The target was a beta-hydroxyacyl-ACP dehydratase from Companilactobacillus: MTTKPENLIPQRYPFEFIDKFVRVEAGVEASAIKLISINEWFFSQDNPNNLIVPRPFVIEMMAQTGVGAILSLHEGENLNVFFGGIRNAMFFKDIVPGDVLNITVKMKKIKGKVGLGSGIVLRNEVVICKADLIFIIEG

The starting binder was a nanobody: QVQLQESGGGLVQAGGSLRLSCKASGIKFMLTSYTWYRQAPGKERELVALILFTGIVETVDSVKGRFTISRDNVQNTVYLEMNNLKPEDTAVYYCNALVYFKGKQYWGQGTQVTVSS

Modelled complex:
């Protein structure tokens, strides 16, 4: 199933970090695309000498993608999901304007209150970032 | 039925401080971006500060260093700490919550902040 972010996020800027959901399998996996524009607002926050996507925003992109998998499982429920943190984050390459990111989060485990996701970011089939994501699920 | 209730506004002298609160009910305080907006009489509503799902915060330049946004997941509340207030900060302040996957925004009814010299 392919879902565009504007159908999921009614206010696009500055909140939108996902351009398009490519695939959402409820409770299992979500994939999304993000195009990195030179005009992204988070570039103006960084050193103006360096147009590299700050690592925390890459984590935000993965976290938003993983949310798609979790909330799609519980559509219509009053579900409470918090970000619990990251583990084993690896950033292999810098992300710059002009990049097209393919973001996938696979849910490894959803037991009780805890969702564990494995996130990967690709550029042209090359892994540029990996992280384990922790979600706290109540409700 | 999601509801956002702002509080903490009032009249304060220039240089003073206020803390605004936005309490969420009908949806547990979770998986949303929260944004504070303000609207002065005769002007358009403008963004003031935001806090993202992973905890990233941002404030607009005009209030940078003076205003701080935060969230308390236990109390389901988002705060705006406002320091060194100026008359140009006078406005109705609104809380907005965005639920990413659901694509829905929720607005509070606003709280008045008046800064006198």

The site was largely hydrophobic. Target helices supplied Phe57, Ala63, Val67 and Leu71, beside strand residues Val81, Phe82 and Phe83 and a loop carrying Pro14, Phe15 and Phe17. Among them lay the target's polar Glu60 and Gln64.

All structures and outcomes here were computed, and none came from an assay. Each step mutated the parent, the best binder so far. Mutated residues are the nanobody's, and their contacts are the target's. Numbering runs sequentially along each chain rather than following an antibody scheme.

## Step 1: Phe101

The first mutation was phenylalanine 101 to tyrosine, in CDR3, where the ring lay against target Gly68, Leu71 and Ser72. With it present, the binder's hold was predicted to loosen. No reliable pose emerged; perhaps the hydroxyl was hard to accommodate with the surrounding binder residues as they stood.

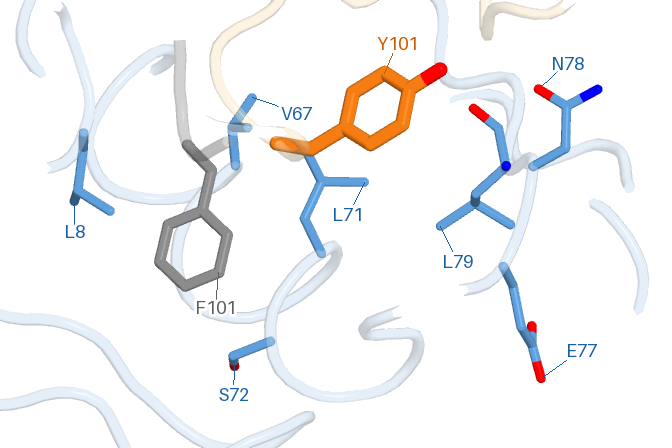
Phenylalanine 101 to tyrosine, overlaid on the parent's pose near target Leu71 and Ser72, with the old side chain gray, the new orange and the target blue. Here and below, any dashes link polar atoms that lie close in one sampled model; the description keeps to bonds found in a majority of the models.

## Step 2: Thr35 and Gly103

Threonine 35 to leucine in CDR1 came with glycine 103 to tyrosine in CDR3. The threonine touched target Phe15, and the glycine grazed Ile9. Applied to the parent, the pair disfavored predicted binding. The variant could not be placed with confidence, and either larger side chain might have crowded the interface.

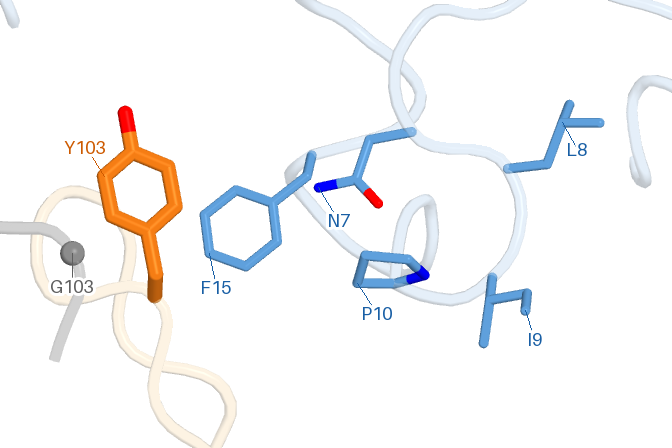
Glycine 103 to tyrosine, near target Ile9 and Pro10.

## Step 3: Gly26 and Phe29

This step changed glycine 26 to asparagine and phenylalanine 29 to asparagine, both in CDR1. The glycine had no lasting contact, and the ring only brushed target Asn80. These mutations at the binding region's edge had a neutral influence on modelled binding, and the parent stayed. In a shifted pose, Asn29 met target Asn80 and Phe82 while binder Met30 lost Asn80 and Val81, so gains and losses may have cancelled.

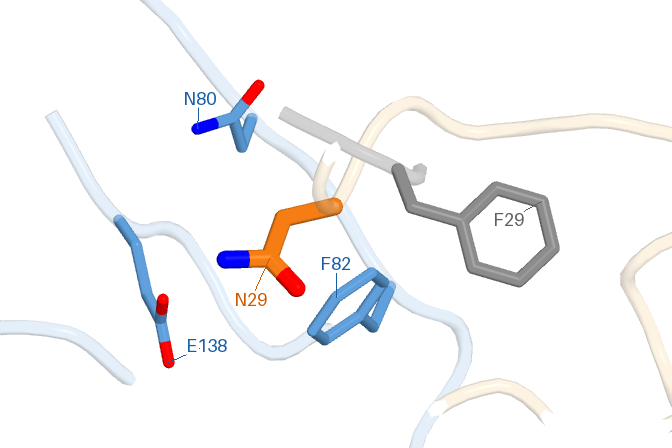
Phenylalanine 29 to asparagine, beside target Asn80 and Phe82.

## Step 4: Lys28

Next came lysine 28 to leucine, at a CDR1 position resting against target Asn80. The mutation appeared detrimental to predicted binding. No dependable pose resulted, but a long, charged side chain plausibly suited this polar edge better than a branched hydrocarbon.

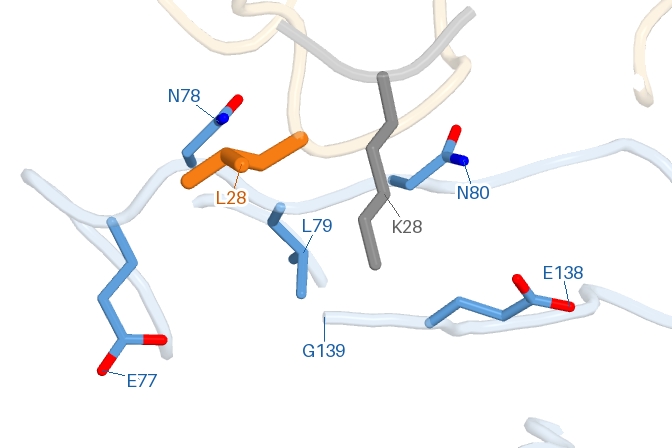
Lysine 28 to leucine, overlaid on the parent's pose near target Glu77 and Asn80.

## Step 5: Phe53 and Leu98

Phenylalanine 53 to tyrosine in CDR2 was paired with leucine 98 to phenylalanine in CDR3. Phe53 sat among target Ala63, Val67, Val81, Phe82, Phe83 and Phe135, its backbone hydrogen-bonded to Glu60; Leu98 touched Phe15. Computed binding showed a loss relative to the parent. The pose was uncertain. Burying a hydroxyl in that nonpolar pocket could have been costly, though the bulkier residue 98 might also have interfered.

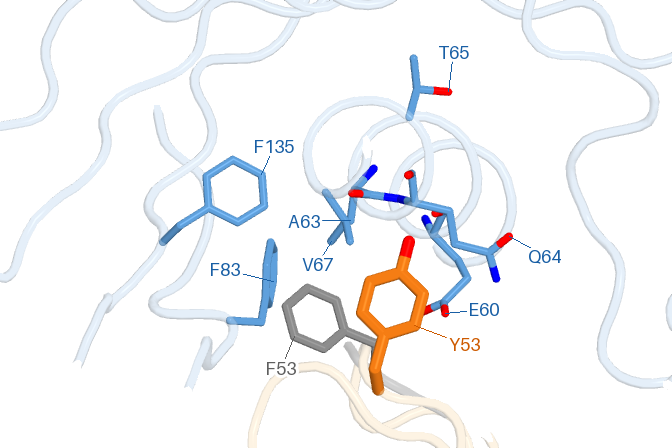
Phenylalanine 53 to tyrosine, overlaid on the parent's pose among target Ala63, Val67 and Phe135.

## Step 6: Thr54 and Ile56

CDR2 received threonine 54 to glutamate and isoleucine 56 to leucine. The threonine hydrogen-bonded to target Glu60 and touched Phe83, while the isoleucine covered Pro56 and Phe57. Against the target, the variant was predicted to perform far worse than the parent. It had no trustworthy pose. Repulsion between the new carboxylate and Glu60 was the likelier cause, although neither mutation was tested alone.

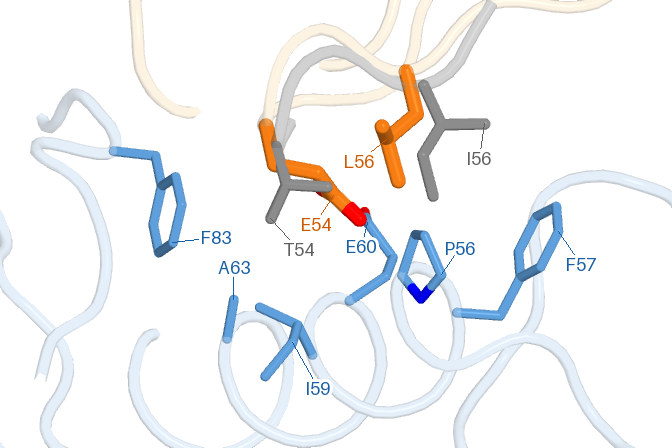
Threonine 54 to glutamate and isoleucine 56 to leucine, overlaid on the parent's pose near target Phe57 and Glu60.

## Step 7: Leu31

Leucine 31 to alanine trimmed a CDR1 side chain that touched target Leu71 and Val81. With alanine present, the hold was predicted to tighten, and this variant became the parent. The pose shifted, and Ala31 met target Val67 and formed a backbone-to-backbone hydrogen bond with Val81. The smaller residue probably let the two main chains approach.

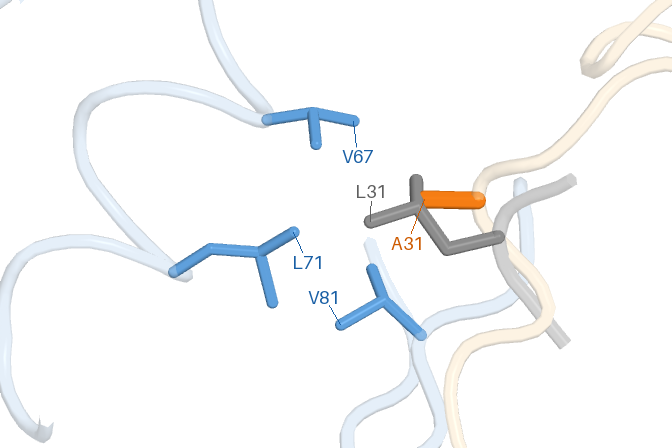
Leucine 31 to alanine, beside target Val67, Leu71 and Val81.

## Step 8: Ile27 and Phe53

Isoleucine 27 to methionine in CDR1 accompanied phenylalanine 53 to isoleucine. Ile27 skimmed target Asn80, and Phe53 occupied its hydrophobic pocket. Applied to the parent, the pair disfavored modelled binding. In an altered pose, Met27 made no stable contact. Ile53 kept the backbone bond to target Glu60 but lay against only Ala63 and Gln64, suggesting that it was too short to fill the pocket.

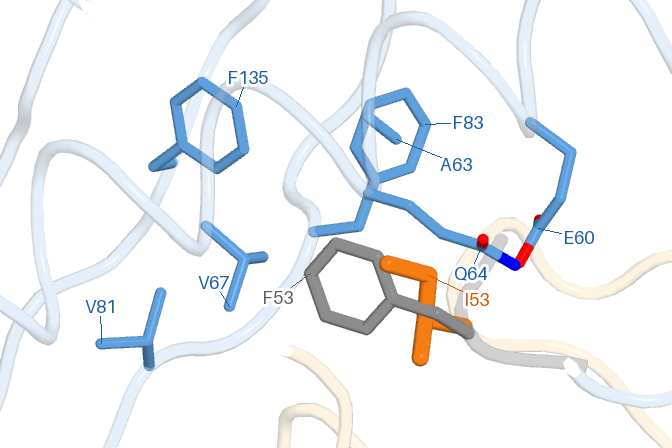
Phenylalanine 53 to isoleucine, among target Ala63, Gln64 and Phe83.

## Step 9: Phe53

Phenylalanine 53 to glycine removed the ring that reached target Val67, Phe83 and Phe135. This mutation within the binding region disfavored predicted binding. No convincing pose remained. As the only change, it was the clearest evidence that the pocket needed filling, though glycine may also have loosened the loop.

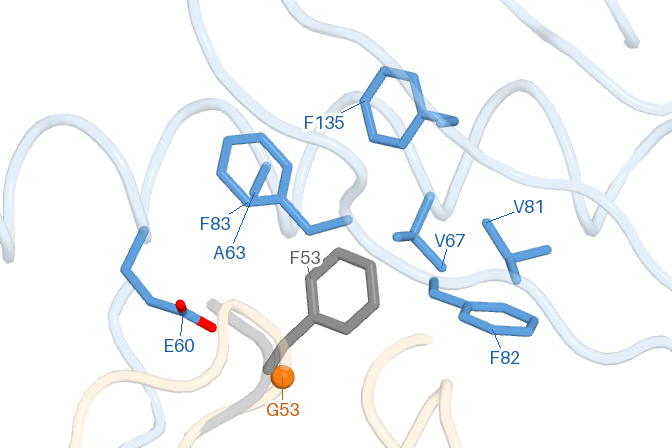
Phenylalanine 53 to glycine, among target Val67, Phe83 and Phe135.

## Step 10: Leu50, Leu52 and Phe53

CDR2 took leucine 50 to glycine, leucine 52 to histidine and phenylalanine 53 to isoleucine. Leu50 now touched target Phe15, Leu52 lay against Phe17 and Glu60, and Phe53 held the pocket. The combination appeared severely detrimental to computed binding. It gave no secure pose, probably because so much nonpolar surface disappeared at once.

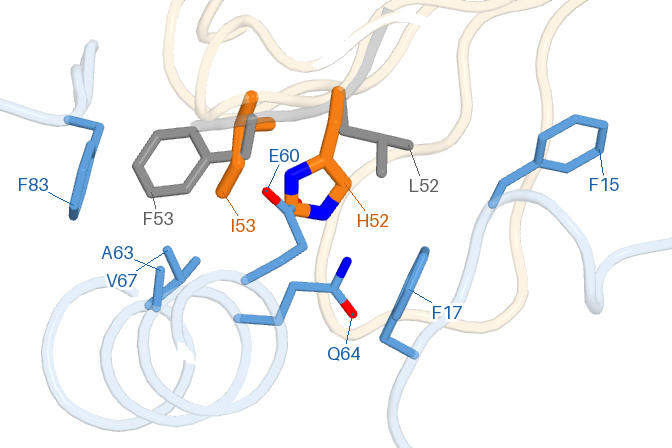
Leucine 52 to histidine and phenylalanine 53 to isoleucine, overlaid on the parent's pose near target Phe17 and Glu60.

## Step 11: Leu52, Phe53 and Ile56

This step combined leucine 52 to arginine, phenylalanine 53 to tyrosine and isoleucine 56 to leucine. The old residues spanned target Phe17 and Glu60, the pocket, and Pro56 and Phe57. Predicted binding showed a large loss relative to the parent. The binder's placement was unresolved. Arginine might in principle pair with Glu60, but a charge and a hydroxyl in mostly hydrophobic surroundings could have cost more.

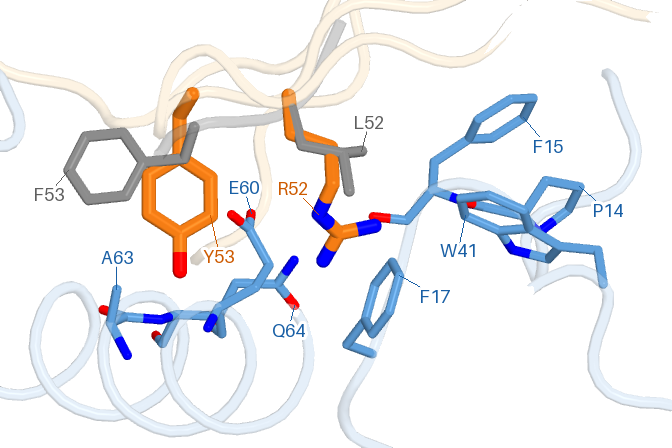
Leucine 52 to arginine and phenylalanine 53 to tyrosine, overlaid on the parent's pose near target Phe17, Glu60 and Ala63.

## Step 12: Tyr100 and Phe101

CDR3 received tyrosine 100 to serine and phenylalanine 101 to tyrosine. Tyr100 touched target Glu16 and hydrogen-bonded to Gln64 and the Phe15 backbone; Phe101 contacted Phe21, Val24, Gly68, Leu71 and Ser72. The variant was predicted to perform far better than the parent, and replaced it.

The binder repositioned, with Ser100 against target Gln64 and Tyr101 against Val67 and Leu71. Binder Ser33 gained a hydrogen bond to Gln64, and framework Tyr37 reached target Pro14. Tyr101 alone had fared worse in step 1, so the smaller neighbor, or the earlier Ala31, may have made room for it.

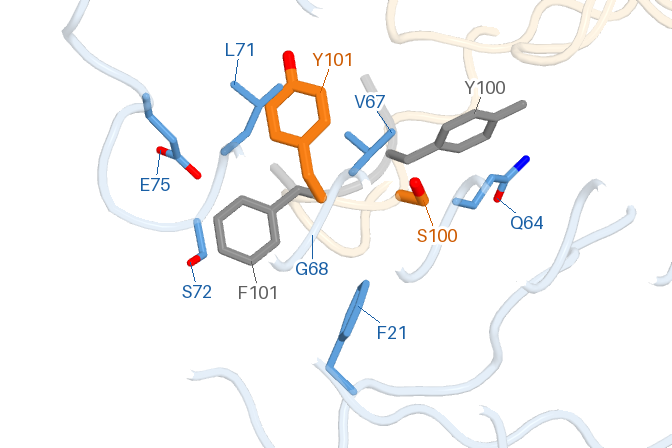
Tyrosine 100 to serine and phenylalanine 101 to tyrosine, near target Gln64, Val67 and Leu71.

## Step 13: Leu50

Leucine 50 to methionine changed a CDR2 residue that by now rested on target Trp41. With methionine present, the predicted hold stayed about the same, and the parent was retained. Met50 kept that contact, suggesting that either nonpolar chain could cover the ring.

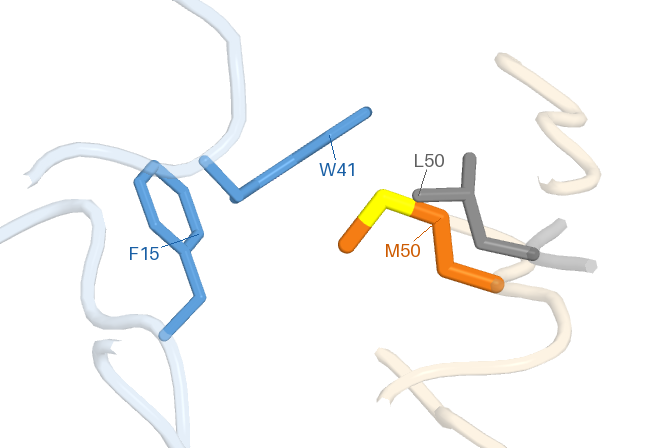
Leucine 50 to methionine, near target Phe15 and Trp41.

## Step 14: Ser33 and Gln105

Serine 33 to glutamine in CDR1 came with glutamine 105 to asparagine in CDR3. The serine hydrogen-bonded to target Gln64; Gln105 touched Pro14 and bonded to Glu16 and the Phe15 backbone. Applied to the parent, the pair strongly favored predicted binding and was carried forward.

Gln33 hydrogen-bonded to the backbone of target Phe15 and Phe17, while Asn105 kept Pro14 and Glu16 but released Phe15. The longer amide at 33 plausibly reached backbone groups that serine could not, though its contribution was not isolated.

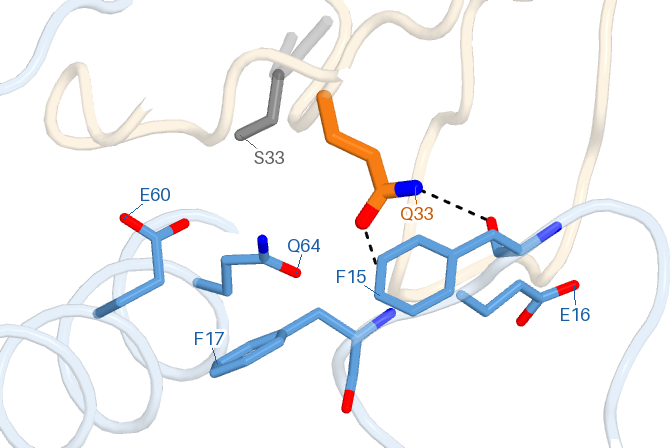
Serine 33 to glutamine, near target Phe15, Phe17 and Gln64.

## Step 15: Asn96

Asparagine 96 to methionine altered a CDR3 residue that grazed target Pro14. The mutation strongly disfavored modelled binding. Met96 made equally slight contact, while binder Lys28 lost target Asn78 and binder Gln33 no longer lay against Phe15. The local contacts did not explain so large a drop; the asparagine may have supported the binder's own loop structure.

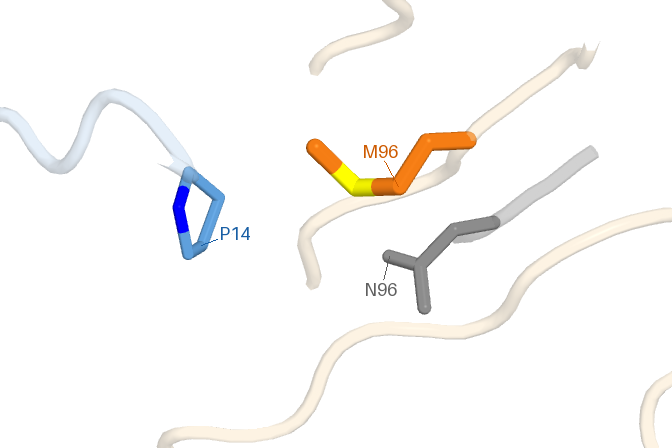
Asparagine 96 to methionine, beside target Pro14.

## Step 16: Phe29, Tyr34 and Ile56

Phenylalanine 29 to leucine and tyrosine 34 to threonine in CDR1 joined isoleucine 56 to phenylalanine in CDR2. Phe29's backbone bonded to target Asn80, Tyr34 had no persistent contact, and Ile56 covered Pro56 and Phe57. The combination appeared beneficial to predicted binding and was kept.

Neither Leu29 nor Thr34 engaged the target steadily, and the pose shifted, bringing binder Lys28 and Ala31 onto target Phe82. Phe56 retained both partners and may have covered them more fully, but no single mutation could be credited.

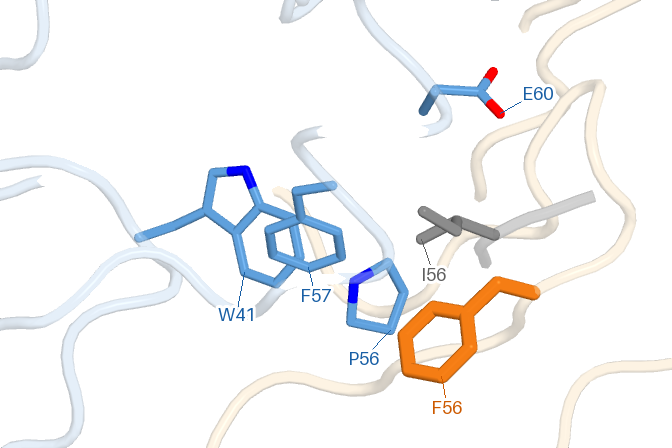
Isoleucine 56 to phenylalanine, near target Pro56 and Phe57.

## The resulting design

The best design overall came from step 16: QVQLQESGGGLVQAGGSLRLSCKASGIKLMATQTTWYRQAPGKERELVALILFTGFVETVDSVKGRFTISRDNVQNTVYLEMNNLKPEDTAVYYCNALVSYKGKNYWGQGTQVTVSS

It carried Leu29, Ala31, Gln33, Thr34, Phe56, Ser100, Tyr101 and Asn105. Its interface was modelled with confidence, and it was predicted to bind far better than the starting nanobody.

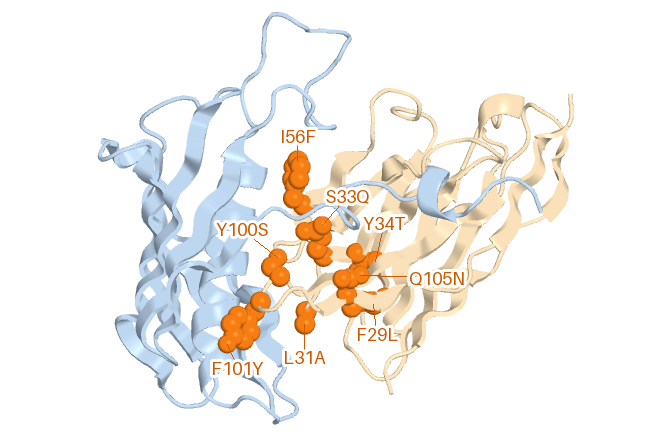
The final complex, with the target pale blue, the binder pale orange and side chains that differ from the start as orange spheres.

## What this target wants

The predictions favored a hydrophobic CDR2 at the center. Binder Phe53 filled the pocket around target Val67, Phe83 and Phe135, and every variant replacing it fared worse. Beside it, they favored nonpolar residues at binder positions 50, 52 and 56, over target Trp41, Phe17, Pro56 and Phe57, with small, neutral Thr54 hydrogen-bonding to target Glu60.

Around that core, the models favored a small binder residue at 31 and, in the combinations tried, glutamine at 33 for the target's Phe15 backbone and asparagine at 105 beside Pro14. They also favored binder Ser100 together with Tyr101, which finally hydrogen-bonded to target Gln64 and Glu75, respectively.

The predictions argued against shrinking binder Phe53 or exchanging its polar Lys28 or Asn96 for the hydrophobic residues tried. Less certainly, since these came with other mutations, they discouraged polar groups at binder positions 52 and 53 and an acid facing target Glu60.